Side chains at the interface of a minibinder and a YCII-related protein

The starting design is an 80-residue minibinder that rests its first and third helices against a YCII-related domain-containing protein from Actinomycetes. Helix 1 lies mainly along a target helix, while helix 3 reaches across strands, loops and the same helix. All structures and binding effects described here are computed, and none has been measured.

Target sequence: MKTYLISLFSPDGPVPPEAELARIMADLEVVNADIRAAGGWVFAGGLAEQASATVVRAGADPLMTDGPFVESREHLGGLSIVQSDDYDVVLDWATRIAKATGLPIEVRPFQDQGRPGQAPTTQ

Starting binder sequence: SDSLFEAYRRVYRKRAAKKRERLRERGEPRDEAEVERGLEAAIAELKRRLDADDPKNYSPWDAVIDAMFLFDDFADEYLS

This is the structural model for those sequences.
């Protein structure tokens, strides 16, 4: 069983019209229900606006600066944390999220943590 | 003209109504007063988030992502 981060990125651009928003929500609800039914749901949520971020760099002056760590037009807007024994299943979920939303999606596995009682996956 | 909030509110209500109908058809109806309270709370929270945003620093797509997850939390609690 491995844990994966699925990142949803917000582009610069216009909001979808209402009918497209309704379709996006409907398609995403199906994906999320399938993730939950598979027992793969850990956490998901949208992030506060980019300006809410604070960057902290030990040894820098100033120590703390406003804004996201990476200056990019496409910025992290939300995330899902999921678990599966099968990476292809996670890629299918991410593909369906990407198709539903039209957003860039990044899938990145967590490292095997080596914690006591945690069995690493073989994928 | 319609605001972004009004569009999201209509979508929230339409999706909730569809899920309630599906539950009734399966013989698993939910308490309508409880669902309505939960839906109104989710709609009110969405409005609060949209009103608090600084458009200069907040992508319209952040609002979309936020609205999707906010509805999903409501639906999981009241309409799962």
């Amino acid at each position: 069983m491995k844990t994966y981060l699925i990142s949803l990125f917000s582009p610069d651009g216009p909001v979808p019209p209402e009918a497209e928003l309704a379709r996006i929500m409907a398609d995403l609800e199906v994906v999320n229900a399938d993730i939950r039914a598979a027992g793969g749901w850990v956490f998901a949520g949208g992030l506060a606006e980019q300006a809410s971020a604070t960057v902290v760099r030990a040894g820098a002056d100033p120590l703390m600066t406003d804004g996201p760590f990476v200056e990019s037009r496409e910025h992290l807007g939300g995330l899902s944390i999921v678990q599966s024994d099968d990476y292809d299943v996670v890629l299918d979920w991410a593909t369906r999220i990407a198709k539903a939303t039209g957003l860039p999606i990044e899938v990145r596995p967590f490292q095997d943590q080596g914690r006591p009682g945690q069995a690493p996956t073989t994928q | 003209s319609d605001s972004l909030f009004e569009a999201y509110r209509r979508v929230y209500r339409k999706r909730a109504a569809k899920k309630r109908e599906r539950l009734r058809e399966r013989g698993e109806p939910r308490d309508e007063a409880e669902v309505e309270r939960g839906l109104e709370a989710a709609i009110a929270e969405l409005k609060r988030r949209l009103d608090a945003d600084d458009p200069k620093n907040y992508s319209p797509w952040d609002a979309v992502i936020d609205a999707m997850f906010l509805f999903d939390d409501f639906a999981d609690e009241y309409l799962s």

Edits always refer to the binder, and target residues are marked as such. Each variant is made from, and compared with, the best design so far.

1. What does D54Q+D62A+A67S do? Result: Predicted affinity decreases, and the edits are dropped. In helix 3, D62 hydrogen-bonds to target S10 and H75, which alanine's side chain cannot do. A67 only grazes target M25, and loop residue D54 has no steady partner. The lost bonds may matter, but the variant cannot be placed reliably.

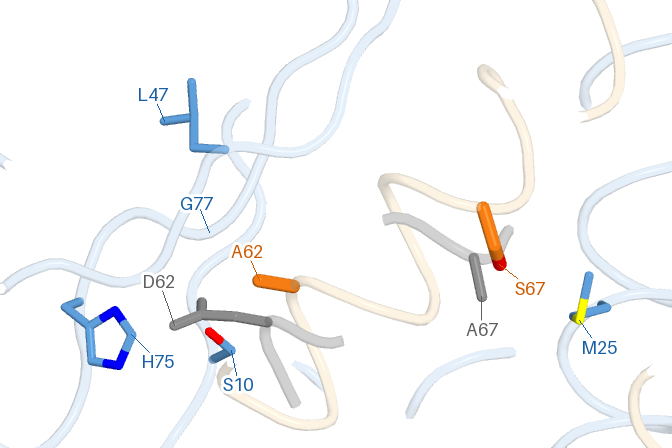
D62A and A67S near target S10, M25 and H75, with old side chains gray, new ones orange and target residues blue. In every panel, a dashed line is a polar contact in that particular model; some don't hold up in repeat predictions, and the text doesn't count them.

2. How does L4K+Y8F fare in helix 1? Result: The pair underperforms in silico and is set aside. L4 rests on target V15, and Y8 on target L21. Lysine brings charge to a nonpolar contact and phenylalanine removes a hydroxyl. With the new pose uncertain, either could be responsible.

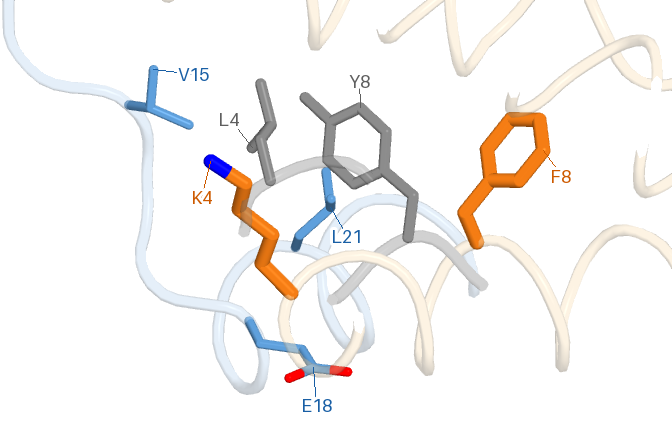
L4K and Y8F beside target V15, E18 and L21.

3. What about D54R+Y58K+D72T? Result: By the model, this variant is less likely to bind, so it is not kept. Loop residue Y58 lies against target E49, and D72 in helix 3 forms a salt bridge with target R36. Threonine cannot supply that charge, though no dependable structure shows what the new residues do.

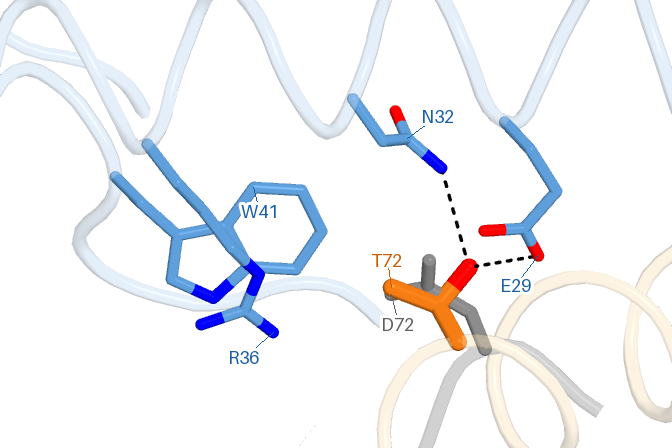
D72T near target E29, N32 and R36.

4. Does R10Y+V64L+F69N change the prediction? Result: It gives a poorer predicted binder and is discarded. R10 pairs with target E18, V64 touches target P16, and F69 covers target A44 and G45. Removing a charge pair or making a packing residue polar could each hurt, but the new arrangement is unresolved.

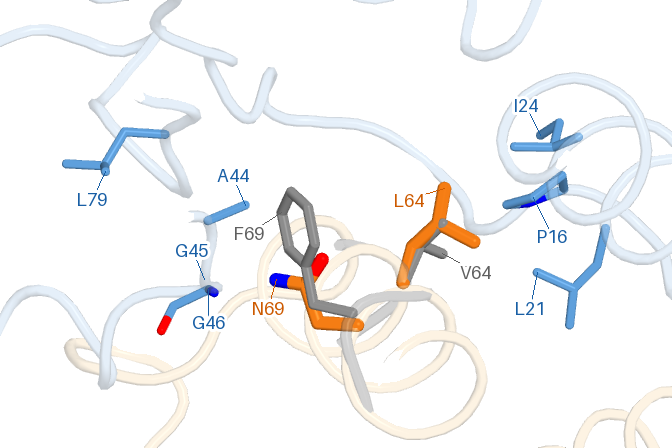
V64L and F69N, laid onto the earlier design's pose, near target P16, A44 and G45.

5. What happens with F71Y in helix 3? Result: Predicted affinity is essentially unchanged, and F71 stays. Phenylalanine touches target M25 and E29, whereas tyrosine keeps only M25. The added hydroxyl appears to offer no net benefit.

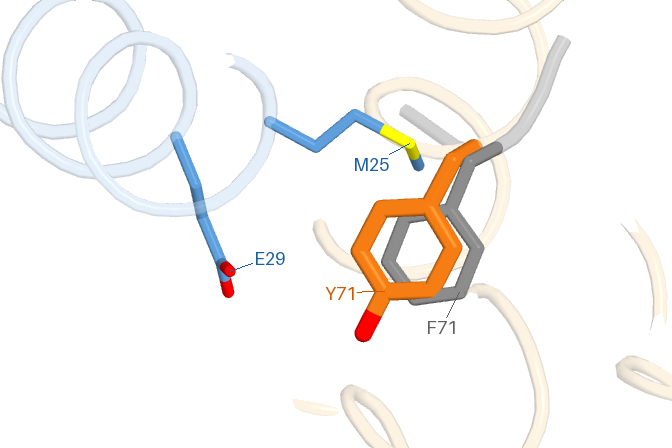
F71Y beside target M25 and E29.

6. Where does A7N+R10L lead? Result: Predicted affinity falls, so the starting design stands. Both helix 1 positions originally contact target E18, R10 through a salt bridge. Leucine cannot pair with an acid, a plausible cost, although the pose is uncertain and asparagine may contribute.

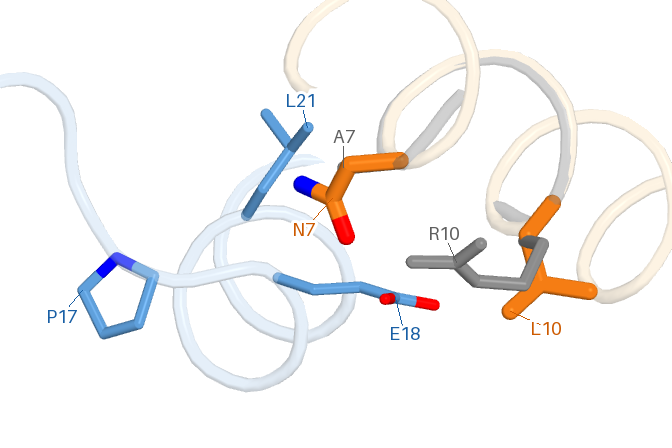
A7N and R10L, overlaid on the earlier design's pose, near target P17, E18 and L21.

7. What does V11I do in helix 1? Result: It outperforms the start in silico and becomes the best design so far. Isoleucine meets the same target residues as valine: E18, L21, A22 and M25. Its extra carbon probably fills this largely nonpolar patch more snugly.

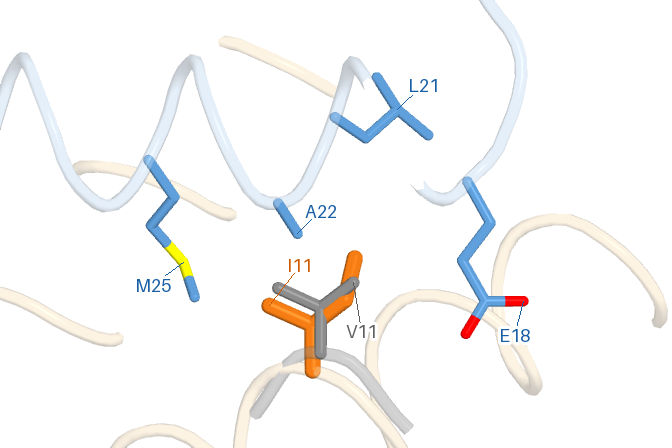
V11I against target E18, L21, A22 and M25.

8. How does A7Y+M68K compare? Result: Predicted affinity drops sharply, and neither edit is kept. A7 sits against target E18, and M68 in helix 3 against target L28 and T101. Burying lysine's charge could be costly, as could tyrosine's bulk, but there is no trustworthy pose to check.

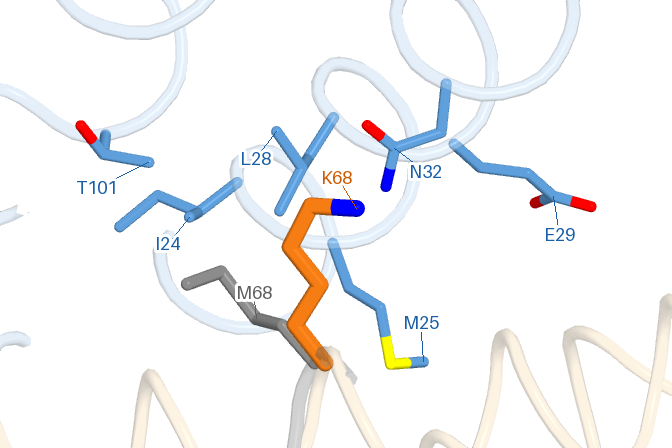
M68K, placed on the earlier design's pose, among target I24, L28 and T101.

9. What follows from F69L alone? Result: The variant is far less likely to bind, by the model, and is rejected. F69 lies over target strand residues A44 and G45. Such small residues leave a surface that a flat ring may cover better than branched leucine, though the variant's placement is unclear.

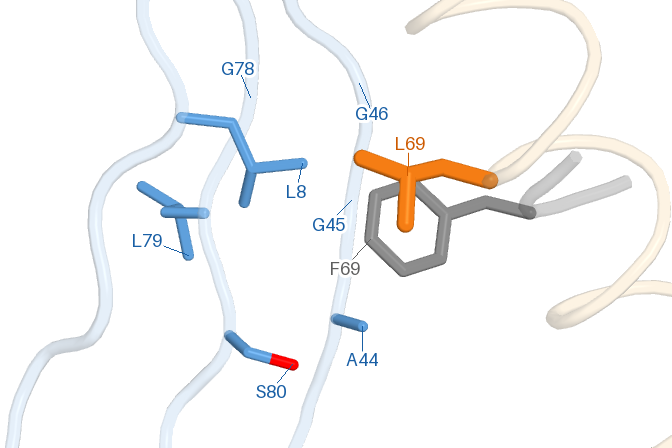
F69L near target L8, A44 and G45.

10. What comes of D53R+Y58F+D76Y? Result: Predicted affinity increases, and all three edits carry forward. Loop position 53, previously without a steady partner, gains a salt bridge to target E49, while position 58 loses its backbone hydrogen bond to that residue. In helix 3, Y76 still leans on target R36 but gives up the salt bridge. The new charge pair may help, but it is not tested alone.

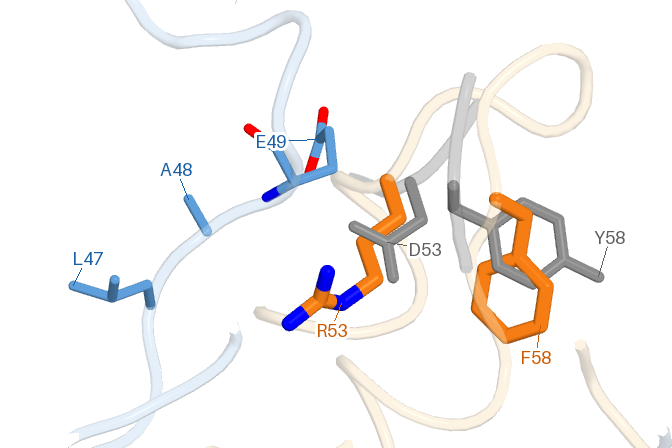
D53R and Y58F beside target L47, A48 and E49.

11. How does W61I perform in helix 3? Result: It is a poorer predicted binder, so W61 remains. Tryptophan nestles among target S10, P11, P16, I24 and L103 and hydrogen-bonds to the backbone of target P14. Isoleucine retains only S10 and L103, presumably because it lacks both the broad ring and its NH group.

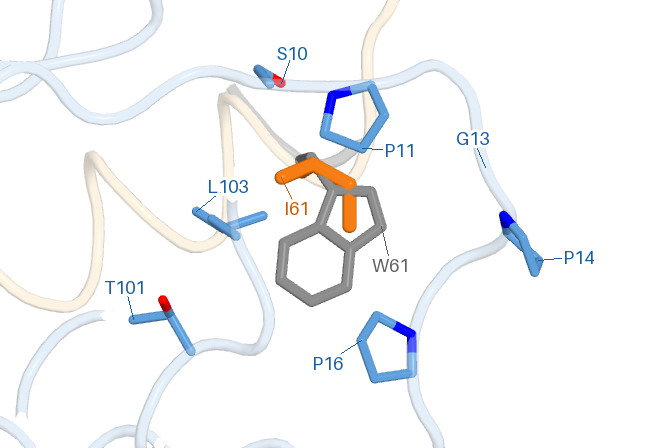
W61I among target S10, P11, P14, P16 and L103.

12. What is the effect of R53H+F69I? Result: This variant underperforms in silico and is dropped. H53 makes a hydrogen bond to target E49 in place of the salt bridge. I69 keeps target A44 and G45 but loses the ring's contact with target L8. Either loss could contribute.

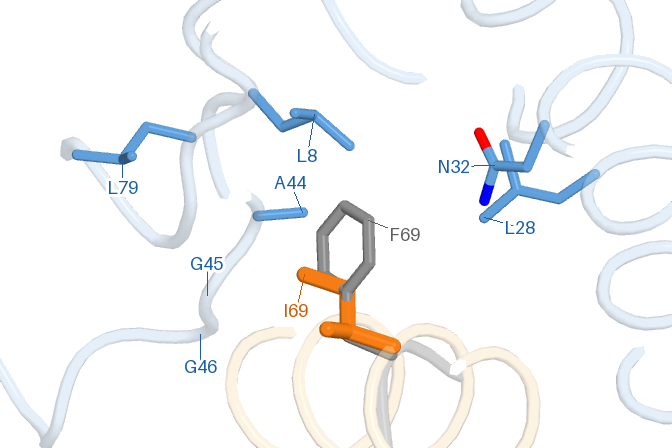
F69I beside target L8, A44 and G45.

13. And R53V+I65V? Result: Predicted affinity decreases greatly, and both edits are left behind. V53 cannot form the salt bridge to target E49. In helix 3, I65 fits against target G77 and L103, which the shorter valine only skims. The interface seems to loosen at both sites.

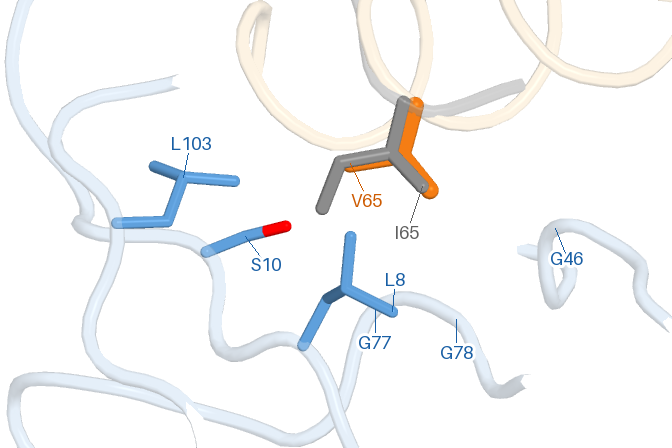
I65V near target S10, G77 and L103.

14. What does I11F+I65N bring? Result: A much poorer predicted binder emerges and is discarded. F11 keeps target A22 and M25 but loses target E18 and L21. N65 hydrogen-bonds to target S10 and the G77 backbone while losing target L103. Those bonds may not repay the cost of taking a polar group out of water.

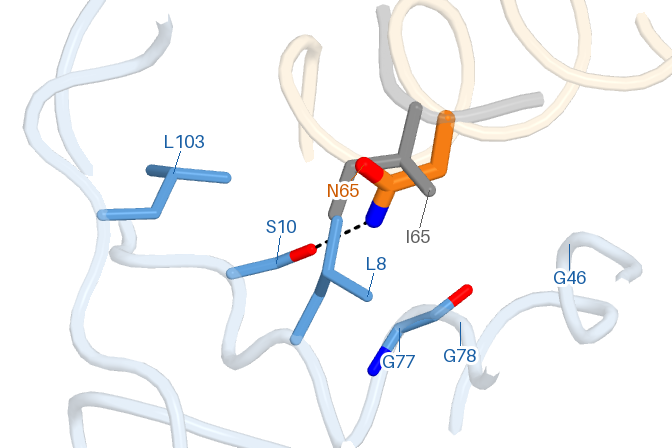
I65N with target S10, G77 and L103.

15. How does R15L+D62S turn out? Result: The model makes it more likely to bind, and it becomes the best design so far. In helix 1, L15 stays against target M25 and A26 without arginine's salt bridge to target E29. S62 loses aspartate's hydrogen bonds to target S10 and H75. Binder R53 gains a bond to the target L47 backbone, but the contacts do not clearly explain the improvement.

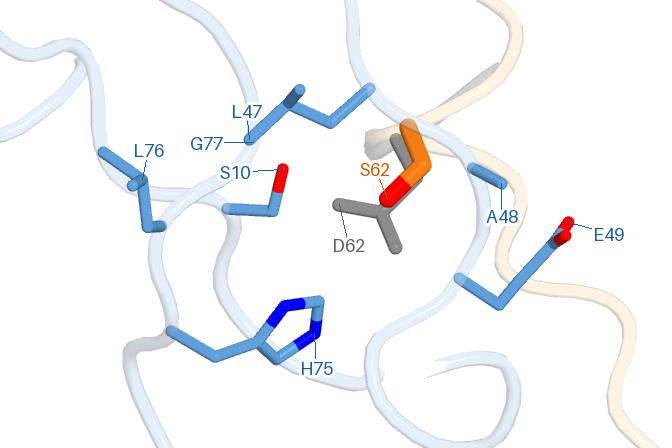
D62S near target S10, E49 and H75.

16. What happens with R10K+I65R? Result: It underperforms by a wide margin in silico and is not adopted. K10 loses the salt bridge to target E18. R65 hydrogen-bonds to target S10 and the backbones of target L47 and G77, but leaves target L103. A long, charged side chain probably suits this packing site poorly.

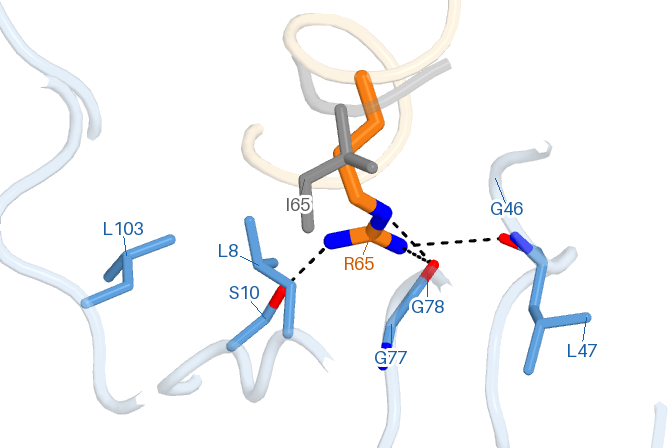
I65R among target S10, L47, G77 and L103.

17. Does W61L shift the outcome? Result: Predicted affinity decreases, and tryptophan stays. Leucine touches only target P11, giving up target S10, V15, P16 and L103 along with the bond to the P14 backbone. As with isoleucine, being hydrophobic appears insufficient here.

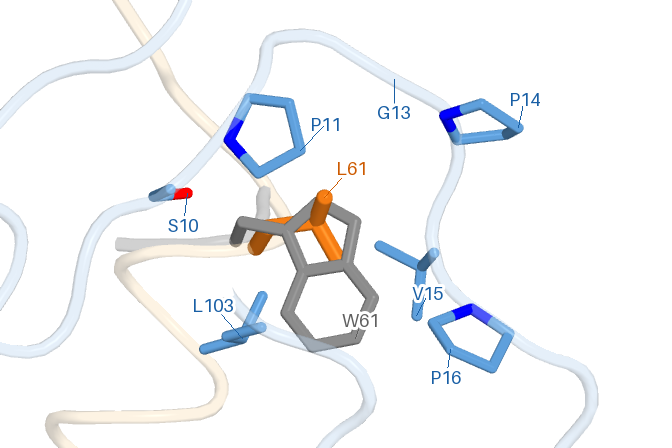
W61L near target P11, P14, P16 and L103.

18. What does L15A+S62D do? Result: The variant is a better predicted binder, and both edits are kept. D62 regains hydrogen bonds to target S10 and H75, despite the like charge of target E49 nearby. A15 merely brushes target M25, where leucine was in firm contact. The restored bonds are a plausible cause, though neither edit is isolated.

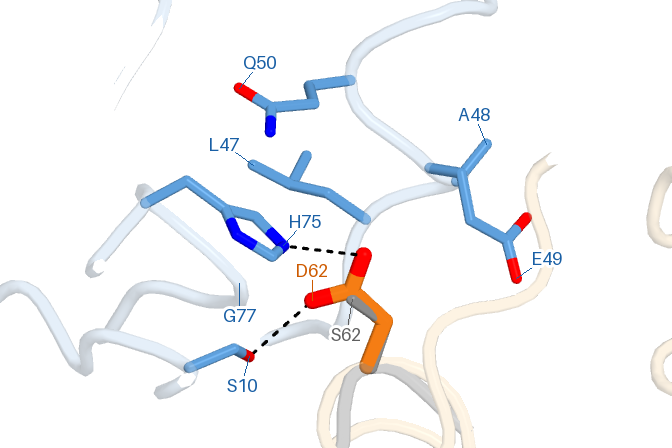
S62D beside target S10, E49 and H75.

Variant 18 is the best design overall, differing from the start by V11I+R15A+D53R+Y58F+D76Y. It is a far better predicted binder than the start, and its interface is modelled with confidence.

Final binder sequence: SDSLFEAYRRIYRKAAAKKRERLRERGEPRDEAEVERGLEAAIAELKRRLDARDPKNFSPWDAVIDAMFLFDDFAYEYLS

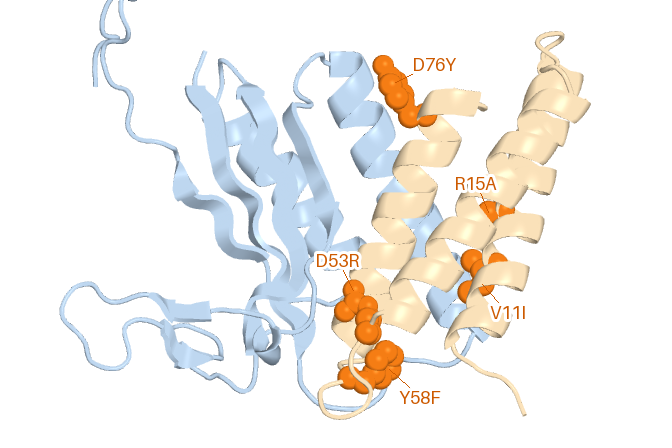
The final complex, with the target pale blue, the binder pale orange and side chains that differ from the start as orange spheres.

What does this target want from a binder? Single edits give the clearest guidance. The predictions favor tryptophan at 61 against the target's proline-rich stretch, phenylalanine at 69 over target A44 and G45, and isoleucine over valine at 11 against the target helix. Position 71 accepts phenylalanine or tyrosine.

Combined edits give more tentative support to isoleucine at 65 and methionine at 68 for nonpolar packing, and to arginines at 10 and 53 facing target E18 and E49. Aspartate at 62 suits target S10 and H75, although an improved variant also carries serine there. Position 15 can do without its salt bridge.

The predictions disfavor replacing the rings at 61 and 69 with branched aliphatic side chains. They also caution against shortening 65 or putting polar or charged groups at the packing positions 65 and 68, even where new hydrogen bonds appear.